A lone phenylalanine sits among the lysines, arginines and aliphatic side chains of a helical site on uS15, a protein of the small ribosomal subunit from Opisthokonta. That site is the target of a 70-residue, three-helix minibinder.

Target sequence: MGRMHAPGKGLSQSALPYRRSVPTWLKLTSDDVKEQIYKLAKKGLTPSQIGVILRDSHGVAQVRFVTGNKILRILKSKGLAPDLPEDLYHLIKKAVAVRKHLERNRKDKDSKFRLILNESRIHRLARYYKTKRVLPPNWKYESSTASALVA

Starting binder: GGEDDDEDYDEEFEKILDLLFESLPDMTDEIFDALMSFMQSIYEEMGDDDDFFEAFIEALEEFIDEILNQ

Co-folded model of the target and the binder:
């Protein structure tokens, strides 16, 4: 048996007095970060919004470094994950809104063109998520039923 | 003419969507990005034209045919 394991990661060594700044919120534990993630998700915030808030308000630059897991995986373990990936949800929500606008404004060329672009992105992104097994392989975007996905 | 030409936009719009959605499964990410940029460029050039969507369908068919025949 080795007489001595490598010197511990002695906190005293890492606390060298050169640091001029006051302590930051970087001292949050893994459990503290997870609790903040759950609290923010229950308020309806997306994983991206949660990441921004944790960085800006609590100084947590990389959640996976502190917790060992990405925000989305942390939310999944608690059943708080959204049904659709966040970026896909936003695209579908926009498509539904634009199609609703077009029901009243059938001559709006700009909105029609934007919808073409948006729905093309939806199909591409859905295909990507099917290959990642985030969506079922038979999942299909249908504009006639899309409003139910983002209600 | 004396016909209602504005109602044709809905038919052309649906043709564009059908054309895109039939072609998207065969596209790489690079080709998709090129397609998106191509569509935006056409709109910037011709978006004010009365026949925009008719011209757009033709341009889109050319682009897709060119890409899929490589």
């Amino acid at each position: 048996m080795g007489r001595m394991h490598a010197p511990g990661k002695g906190l005293s060594q890492s606390a060298l007095p050169y640091r001029r700044s006051v302590p930051t919120w970087l001292k949050l534990t893994s459990d503290d970060v997870k609790e903040q993630i759950y609290k923010l998700a229950k308020k309806g915030l997306t994983p991206s919004q949660i990441g921004v808030i944790l960085r800006d308000s609590h100084g947590v630059a990389q959640v996976r470094f502190v917790t060992g897991n990405k925000i989305l995986r942390i939310l999944k373990s608690k059943g708080l994950a959204p049904d659709l990936p966040e970026d896909l949800y936003h695209l579908i929500k926009k498509a539904v809104a634009v199609r609703k606008h077009l029901e009243r404004n059938r001559k709006d060329k700009d909105s029609k063109f934007r919808l073409i672009l948006n729905e093309s992105r939806i199909h591409r992104l859905a295909r990507y998520y099917k290959t990642k097994r985030v969506l079922p392989p038979n999942w299909k975007y249908e504009s006639s039923t899309a409003s139910a996905l983002v209600a | 003419g004396g016909e209602d030409d504005d109602e044709d936009y809905d038919e052309e719009f649906e043709k564009i969507l059908d054309l895109l959605f039939e072609s998207l499964p065969d596209m790489t990410d690079e080709i998709f990005d090129a397609l998106m940029s191509f569509m935006q460029s056409i709109y910037e050039e011709m978006g004010d034209d009365d026949d925009f969507f008719e011209a757009f369908i033709e341009a889109l068919e050319e682009f897709i045919d060119e890409i899929l025949n490589q």

All structures and binding effects here are computed, with none measured. Each mutant is compared with the parent sequence, the best design so far. Mutations are always in the binder, and residues numbered above 70 always belong to the target.

Would the binder bind better or worse after Asp6Thr + Met36Phe + Tyr43Phe + Phe56Gln?

Result: Far worse, by prediction, with no reliable bound structure. Asp6 can no longer form its salt bridge to target Lys107, Tyr43 loses the hydroxyl that bonds to Asp110, and a polar glutamine replaces a ring against Phe113. Any of these could contribute.

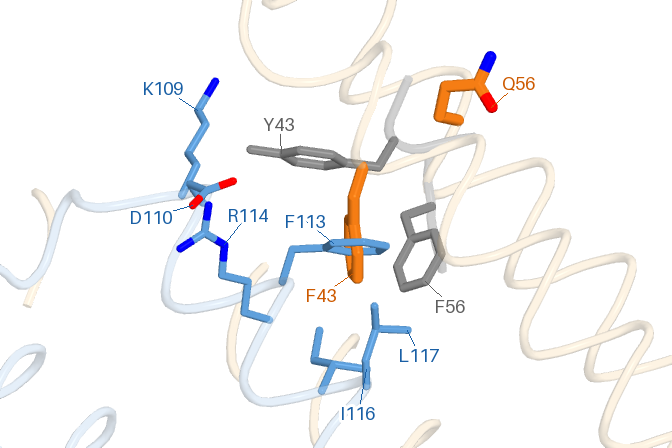
Tyr43Phe + Phe56Gln overlaid on the parent pose near target Asp110 and Phe113, with old side chains gray, new ones orange and target residues blue. Here and below, any dashes link polar atoms that lie close in one sampled model; only those that persist from model to model count as bonds in the text.

Is Asp6Gln + Met27Asp + Asp50Glu + Phe56Val worth ordering?

Result: No, predicted binding drops steeply, and the binder cannot be placed with confidence. Glutamine lacks the charge that pairs with target Lys107, and valine may be too short to reach Phe113, though neither change is tested alone.

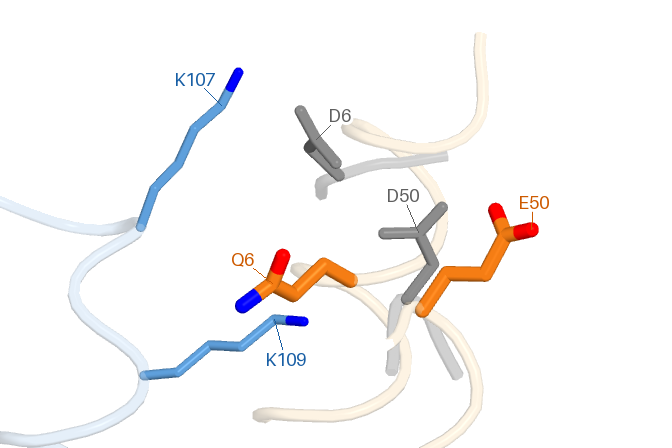
Asp6Gln + Asp50Glu overlaid on the parent pose near target Lys107 and Lys109.

Should I worry about Asp10Trp + Asp29Gln + Phe32Gln + Gly47Trp?

Result: Yes, binding is predicted to worsen greatly, leaving the pose uncertain. In the parent, Asp10 pairs with target Arg106 and Lys112, Asp29 pairs with Arg124, and Phe32 rests on Ser120, Arg121 and Arg124. Removing both acids and the ring plausibly costs attraction and packing together.

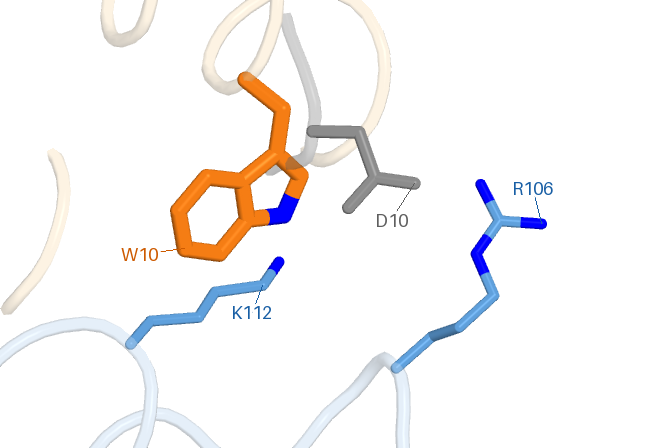
Asp10Trp overlaid on the parent pose near target Arg106 and Lys112.

Would binding be better or worse after Glu14Met + Leu20Lys + Phe21Tyr + Asp29Asn?

Result: Much worse, apparently, with no dependable model of the complex. Asparagine keeps the shape of Asp29 but lacks the charge for target Arg124. Lysine also brings a positive charge near hydrophobic Ile116, on an already basic surface. Both are possible causes.

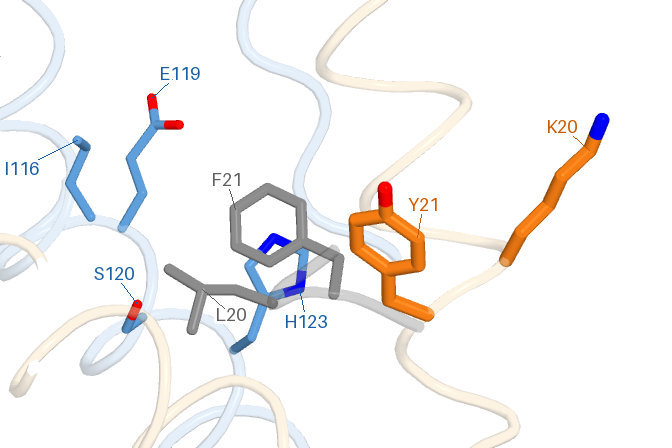
Phe21Tyr + Leu20Lys overlaid on the parent pose near target Ile116, Glu119, Ser120 and His123.

I'm deciding whether to order Asp6Glu + Leu20Ile + Phe21Thr + Leu24Glu. How does it compare?

Result: Predicted binding improves, and this becomes the parent sequence. Leu24, in the first helix, lay against target Ser120 and His123; Glu24 instead forms salt bridges with Arg124 and Arg127, plus a backbone hydrogen bond to Arg124. Thr21 still touches His123, while Glu6 loses the salt bridge to Lys107. Matching an acid to the arginines is a likely reason for the gain, but the mutations share the credit.

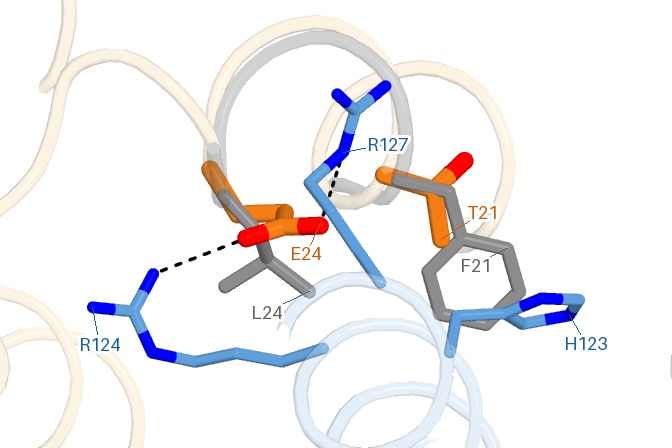
Leu24Glu + Phe21Thr near target His123, Arg124 and Arg127, with the old binder overlaid on the new pose.

Is Tyr9Gln + Asp10Thr cause for concern?

Result: Yes, modelled binding falls sharply and no trustworthy pose emerges. Tyr9 has no lasting target contact in this parent, whereas Asp10 pairs with Lys112. The lost charge is the more visible explanation, although the tyrosine may matter too.

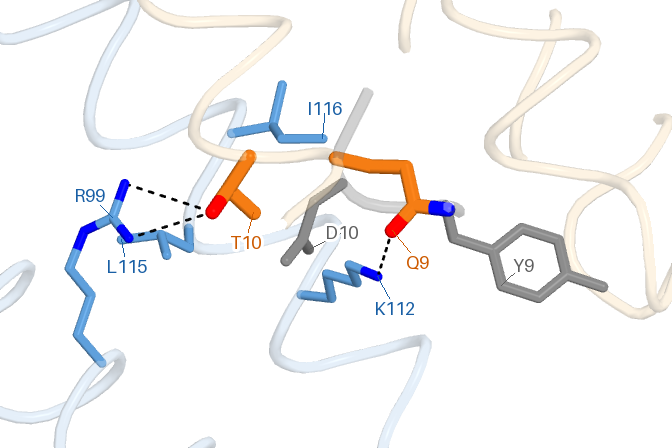
Asp10Thr + Tyr9Gln near target Arg99, Lys112, Leu115 and Ile116.

Would Glu7Gln + Phe13Leu + Phe32Ile + Phe56Ile help or hurt?

Result: It is predicted to hurt badly, and the binder's position is unresolved. Phe13 spans target Lys109, Lys112, Phe113 and Ile116, while Phe32 and Phe56 cover other parts of that helix. Their replacements are hydrophobic but smaller, suggesting that shape and coverage matter as well as greasiness.

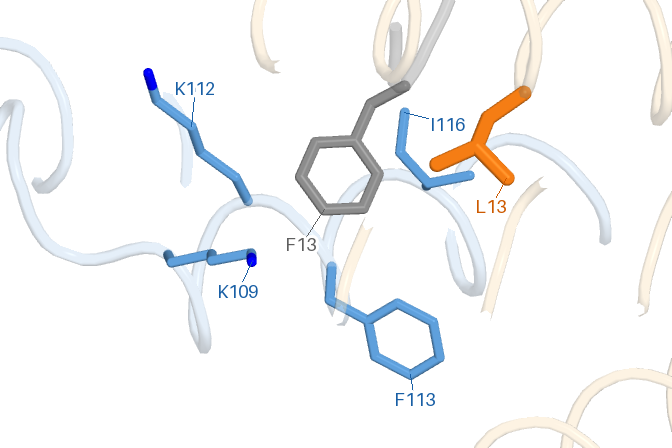
Phe13Leu overlaid on the parent pose near target Lys109, Lys112, Phe113 and Ile116.

Should I order Gly2Pro + Phe56Leu over the parent?

Result: Yes, binding is expected to improve, and both mutations are carried forward. Leu56, in the third helix, still meets target Phe113. Binder Phe52 joins it there, Phe13 shifts toward Leu115, and Asp49 gains a backbone hydrogen bond to Lys109. Leucine may let its neighbours fit better, but Pro2, though it makes no persistent contact, could also contribute.

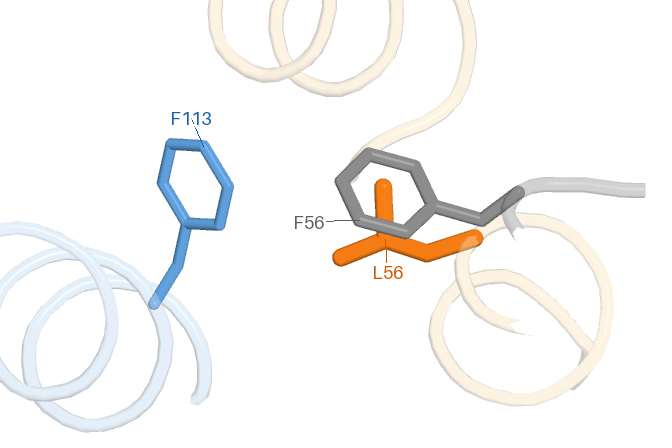
Phe56Leu beside target Phe113.

Need I worry about Tyr9Asp + Pro25Asp + Asp29Thr + Met36Trp?

Result: Yes, the prediction is far worse, with no credible docking. Tyr9 now lies against target Lys112, Pro25 against Arg127, and Met36 against Ser120 and Arg121. All are replaced, and Asp29's salt bridge is removed. Adding acids elsewhere evidently does not compensate.

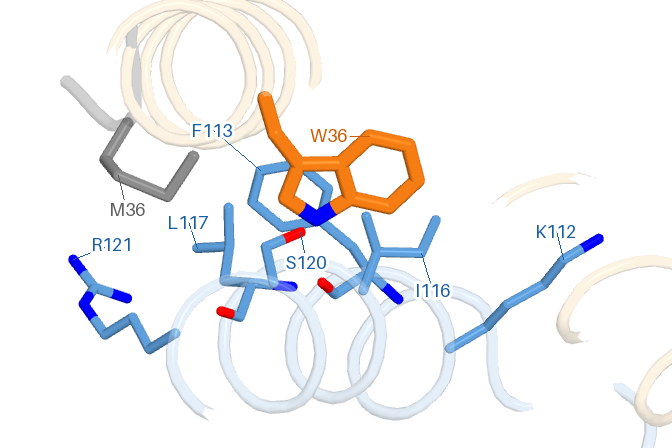
Met36Trp overlaid on the parent pose near target Leu117, Ser120 and Arg121.

Would the binder fare better or worse with Met27Phe + Phe32Asn?

Result: Worse, in the prediction. Asn32 touches target Arg124 but leaves Ser120 and Arg121. Backbone hydrogen bonds to Arg124 disappear at binder positions 24, 27 and 28, as does Glu24's salt bridge to it. New bonds from Asp29 and Asp33 apparently cannot make up for the disturbed network.

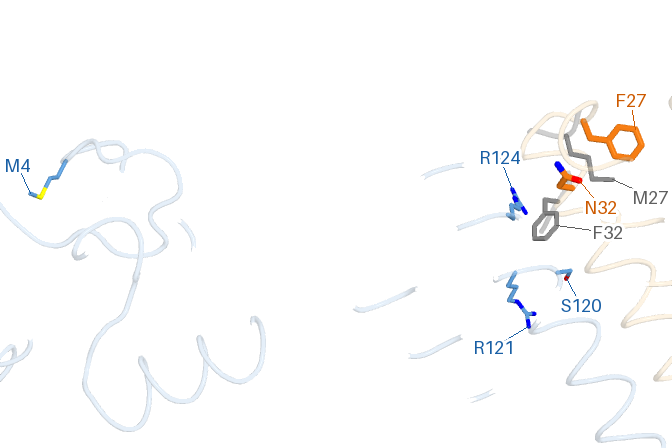
Phe32Asn + Met27Phe near target Ser120, Arg121 and Arg124.

I'm weighing an order for Met39Leu + Gln40Glu. Does it bind better or worse?

Result: Neither; predicted binding is about the same, so the parent stays. Leu39 keeps methionine's contacts with target Phe113 and Leu117, as suits a similarly sized hydrophobic residue. Glu40 sits closer to both than glutamine does, but gains no salt bridge.

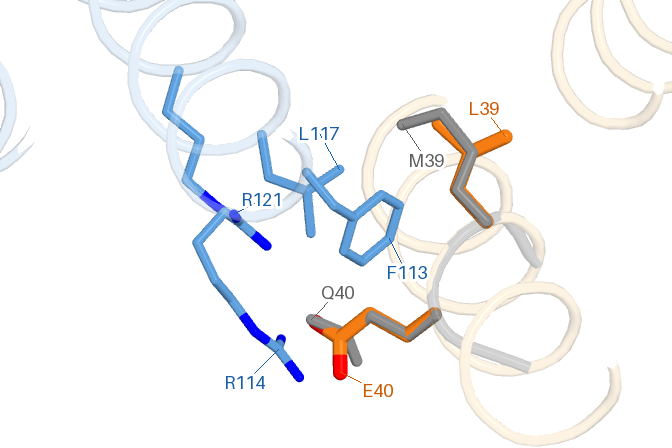
Gln40Glu + Met39Leu near target Phe113, Arg114, Leu117 and Arg121.

Should Glu12Asp + Phe13His worry me?

Result: No, it seems to leave predicted binding alone, and the parent is kept. Position 12 gives up only a glancing contact with target Lys112. His13 retains phenylalanine's packing on Leu115 and Ile116, loses Lys112, and hydrogen-bonds to Arg99 and Glu119. A polar ring may suit this boundary between hydrophobic and charged residues.

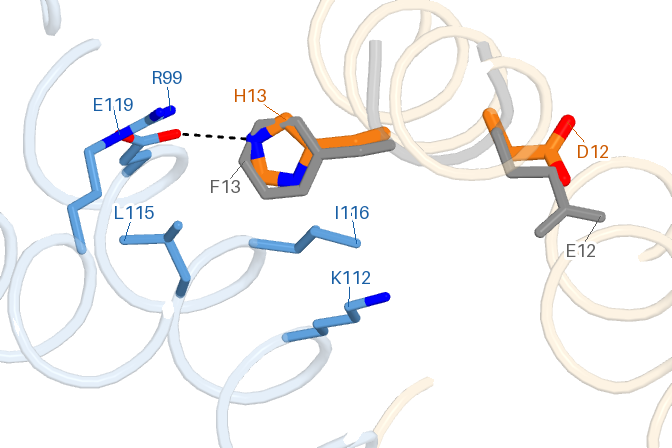
Phe13His + Glu12Asp near target Arg99, Lys112, Leu115, Ile116 and Glu119.

Would binding rise or fall after Phe13Glu + Met36Glu + Asp48Glu + Leu56Lys?

Result: It is predicted to fall a long way, with no convincing complex. Charged side chains replace packing residues in all three helices. Burying charge against target Leu115, Ile116 and Phe113 is probably costly, even with basic residues nearby.

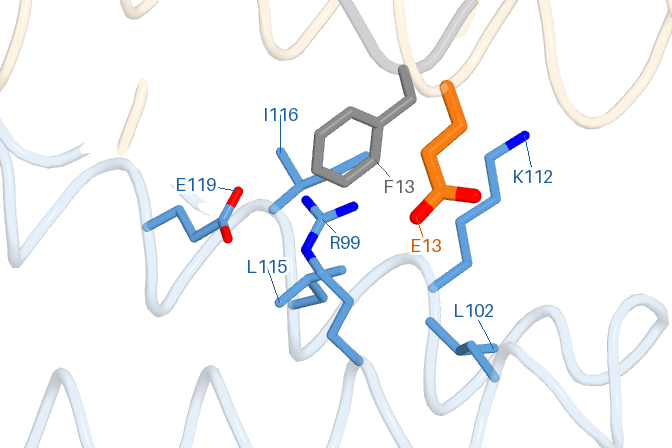
Phe13Glu overlaid on the parent pose near target Arg99, Lys112, Leu115, Ile116 and Glu119.

Is Ile16Leu + Leu17Asn a mutant to order?

Result: No, computed binding drops. Leu16 keeps the contact with target Ile116. Leu17 lies along Glu119 and His123, but Asn17 only grazes Ile116 and Glu119. The lost packing is the likelier cause, and asparagine is also less favorable in a helix.

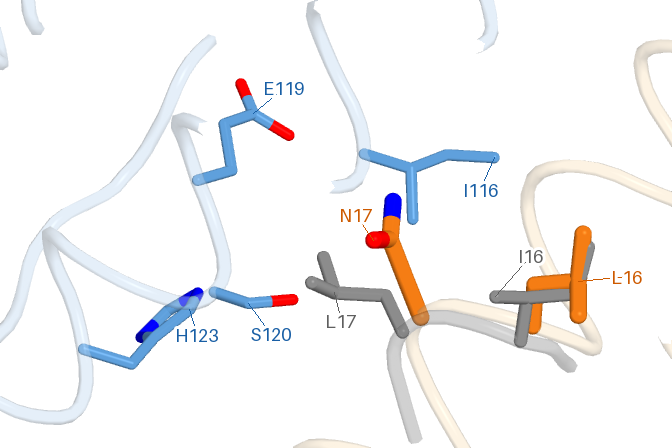
Leu17Asn + Ile16Leu near target Ile116, Glu119, Ser120 and His123.

Is there reason to worry about Glu12Arg + Phe32Gln?

Result: Yes, predicted binding is far weaker and the binder shifts. Gln32 hydrogen-bonds to target Arg127 and the backbone of Ser120, but binder Phe13 leaves Lys112 and Leu115, and Ile16 leaves Ile116. The new polar bonds seem a poor trade for that packing. Arg12 makes no stable contact, though its charge may repel this basic site.

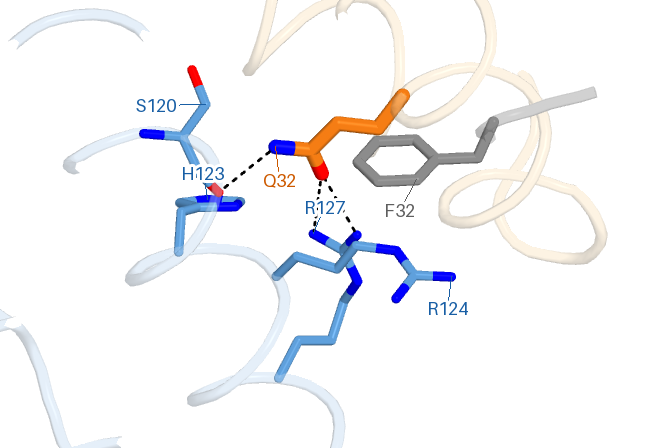
Phe32Gln near target Ser120, His123, Arg124 and Arg127, with the old binder overlaid on the new pose.

Would the binder bind better or worse after Asp5Ser + Gly47Asp?

Result: Far worse, by prediction, and its placement is unreliable. Asp5 has no regular target contact, while Gly47 makes a backbone hydrogen bond to Lys109. Glycine may permit a loop shape that other residues resist, but the contacts alone do not establish this.

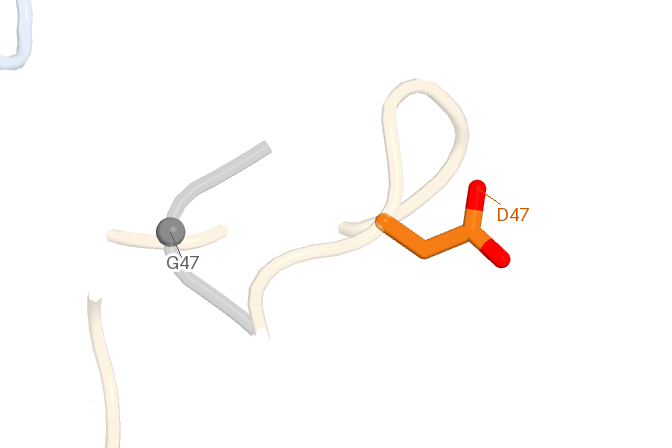
Gly47Asp overlaid on the parent pose, with no target residue close enough to draw.

I'm considering an order for Leu17Asn + Leu56Ala. Better or worse than the parent?

Result: Worse; expected binding drops. Ala56 no longer reaches target Phe113, and Asn17 trades Glu119 and His123 for Ile116. Binder Ile16 and Ile20 lose their contacts too. A new salt bridge from Asp8 to Arg106 apparently does not offset the thinner packing.

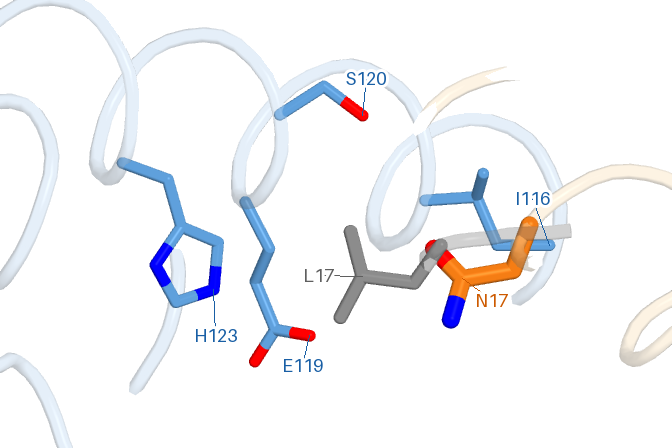
Leu17Asn near target Ile116, Glu119, Ser120 and His123.

The best design carries Gly2Pro + Asp6Glu + Leu20Ile + Phe21Thr + Leu24Glu + Phe56Leu. It is predicted to bind far better than the start, with a confidently modelled interface.

Final binder: GPEDDEEDYDEEFEKILDLITESEPDMTDEIFDALMSFMQSIYEEMGDDDDFFEALIEALEEFIDEILNQ

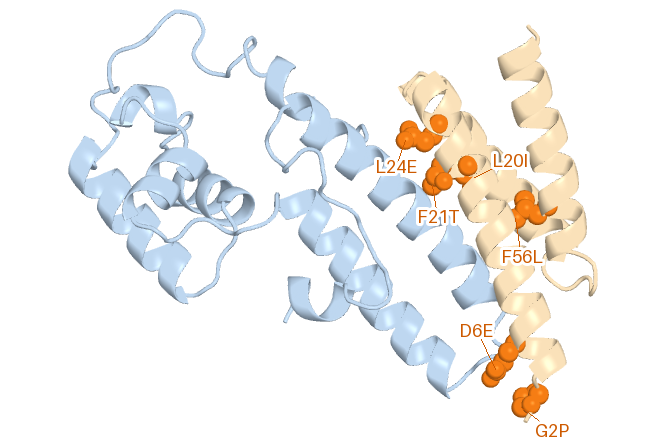
The final complex, with the target pale blue, the binder pale orange and side chains that differ from the start as orange spheres.

The predictions favor a binder that covers the target helix with close packing and meets its basic residues with well-placed acids. Around target Phe113, they favor hydrophobic binder residues: methionine or leucine at 39, Phe52 and Leu56, with Tyr43 also bonding to Asp110. Along the helix, they favor a ring at 13 (phenylalanine or histidine) against Leu115 and Ile116, Leu17 against Glu119 and His123, and Phe32 and Met36 over Ser120 and Arg121. Target Arg124 is held by binder Glu24, Asp29 and backbone bonds from the loop at 27 and 28, with Glu24 also reaching Arg127. At the other end, Glu6 pairs with Arg106, and the loop at Gly47 and Asp49 bonds to Lys109.

The predictions disfavor neutralizing Asp10 or Asp29, replacing Gly47 or Phe32, putting asparagine at 17, and placing charges on the hydrophobic contacts. Each of these changes comes in combination with others, so the pattern is firmer than the verdict on any single residue.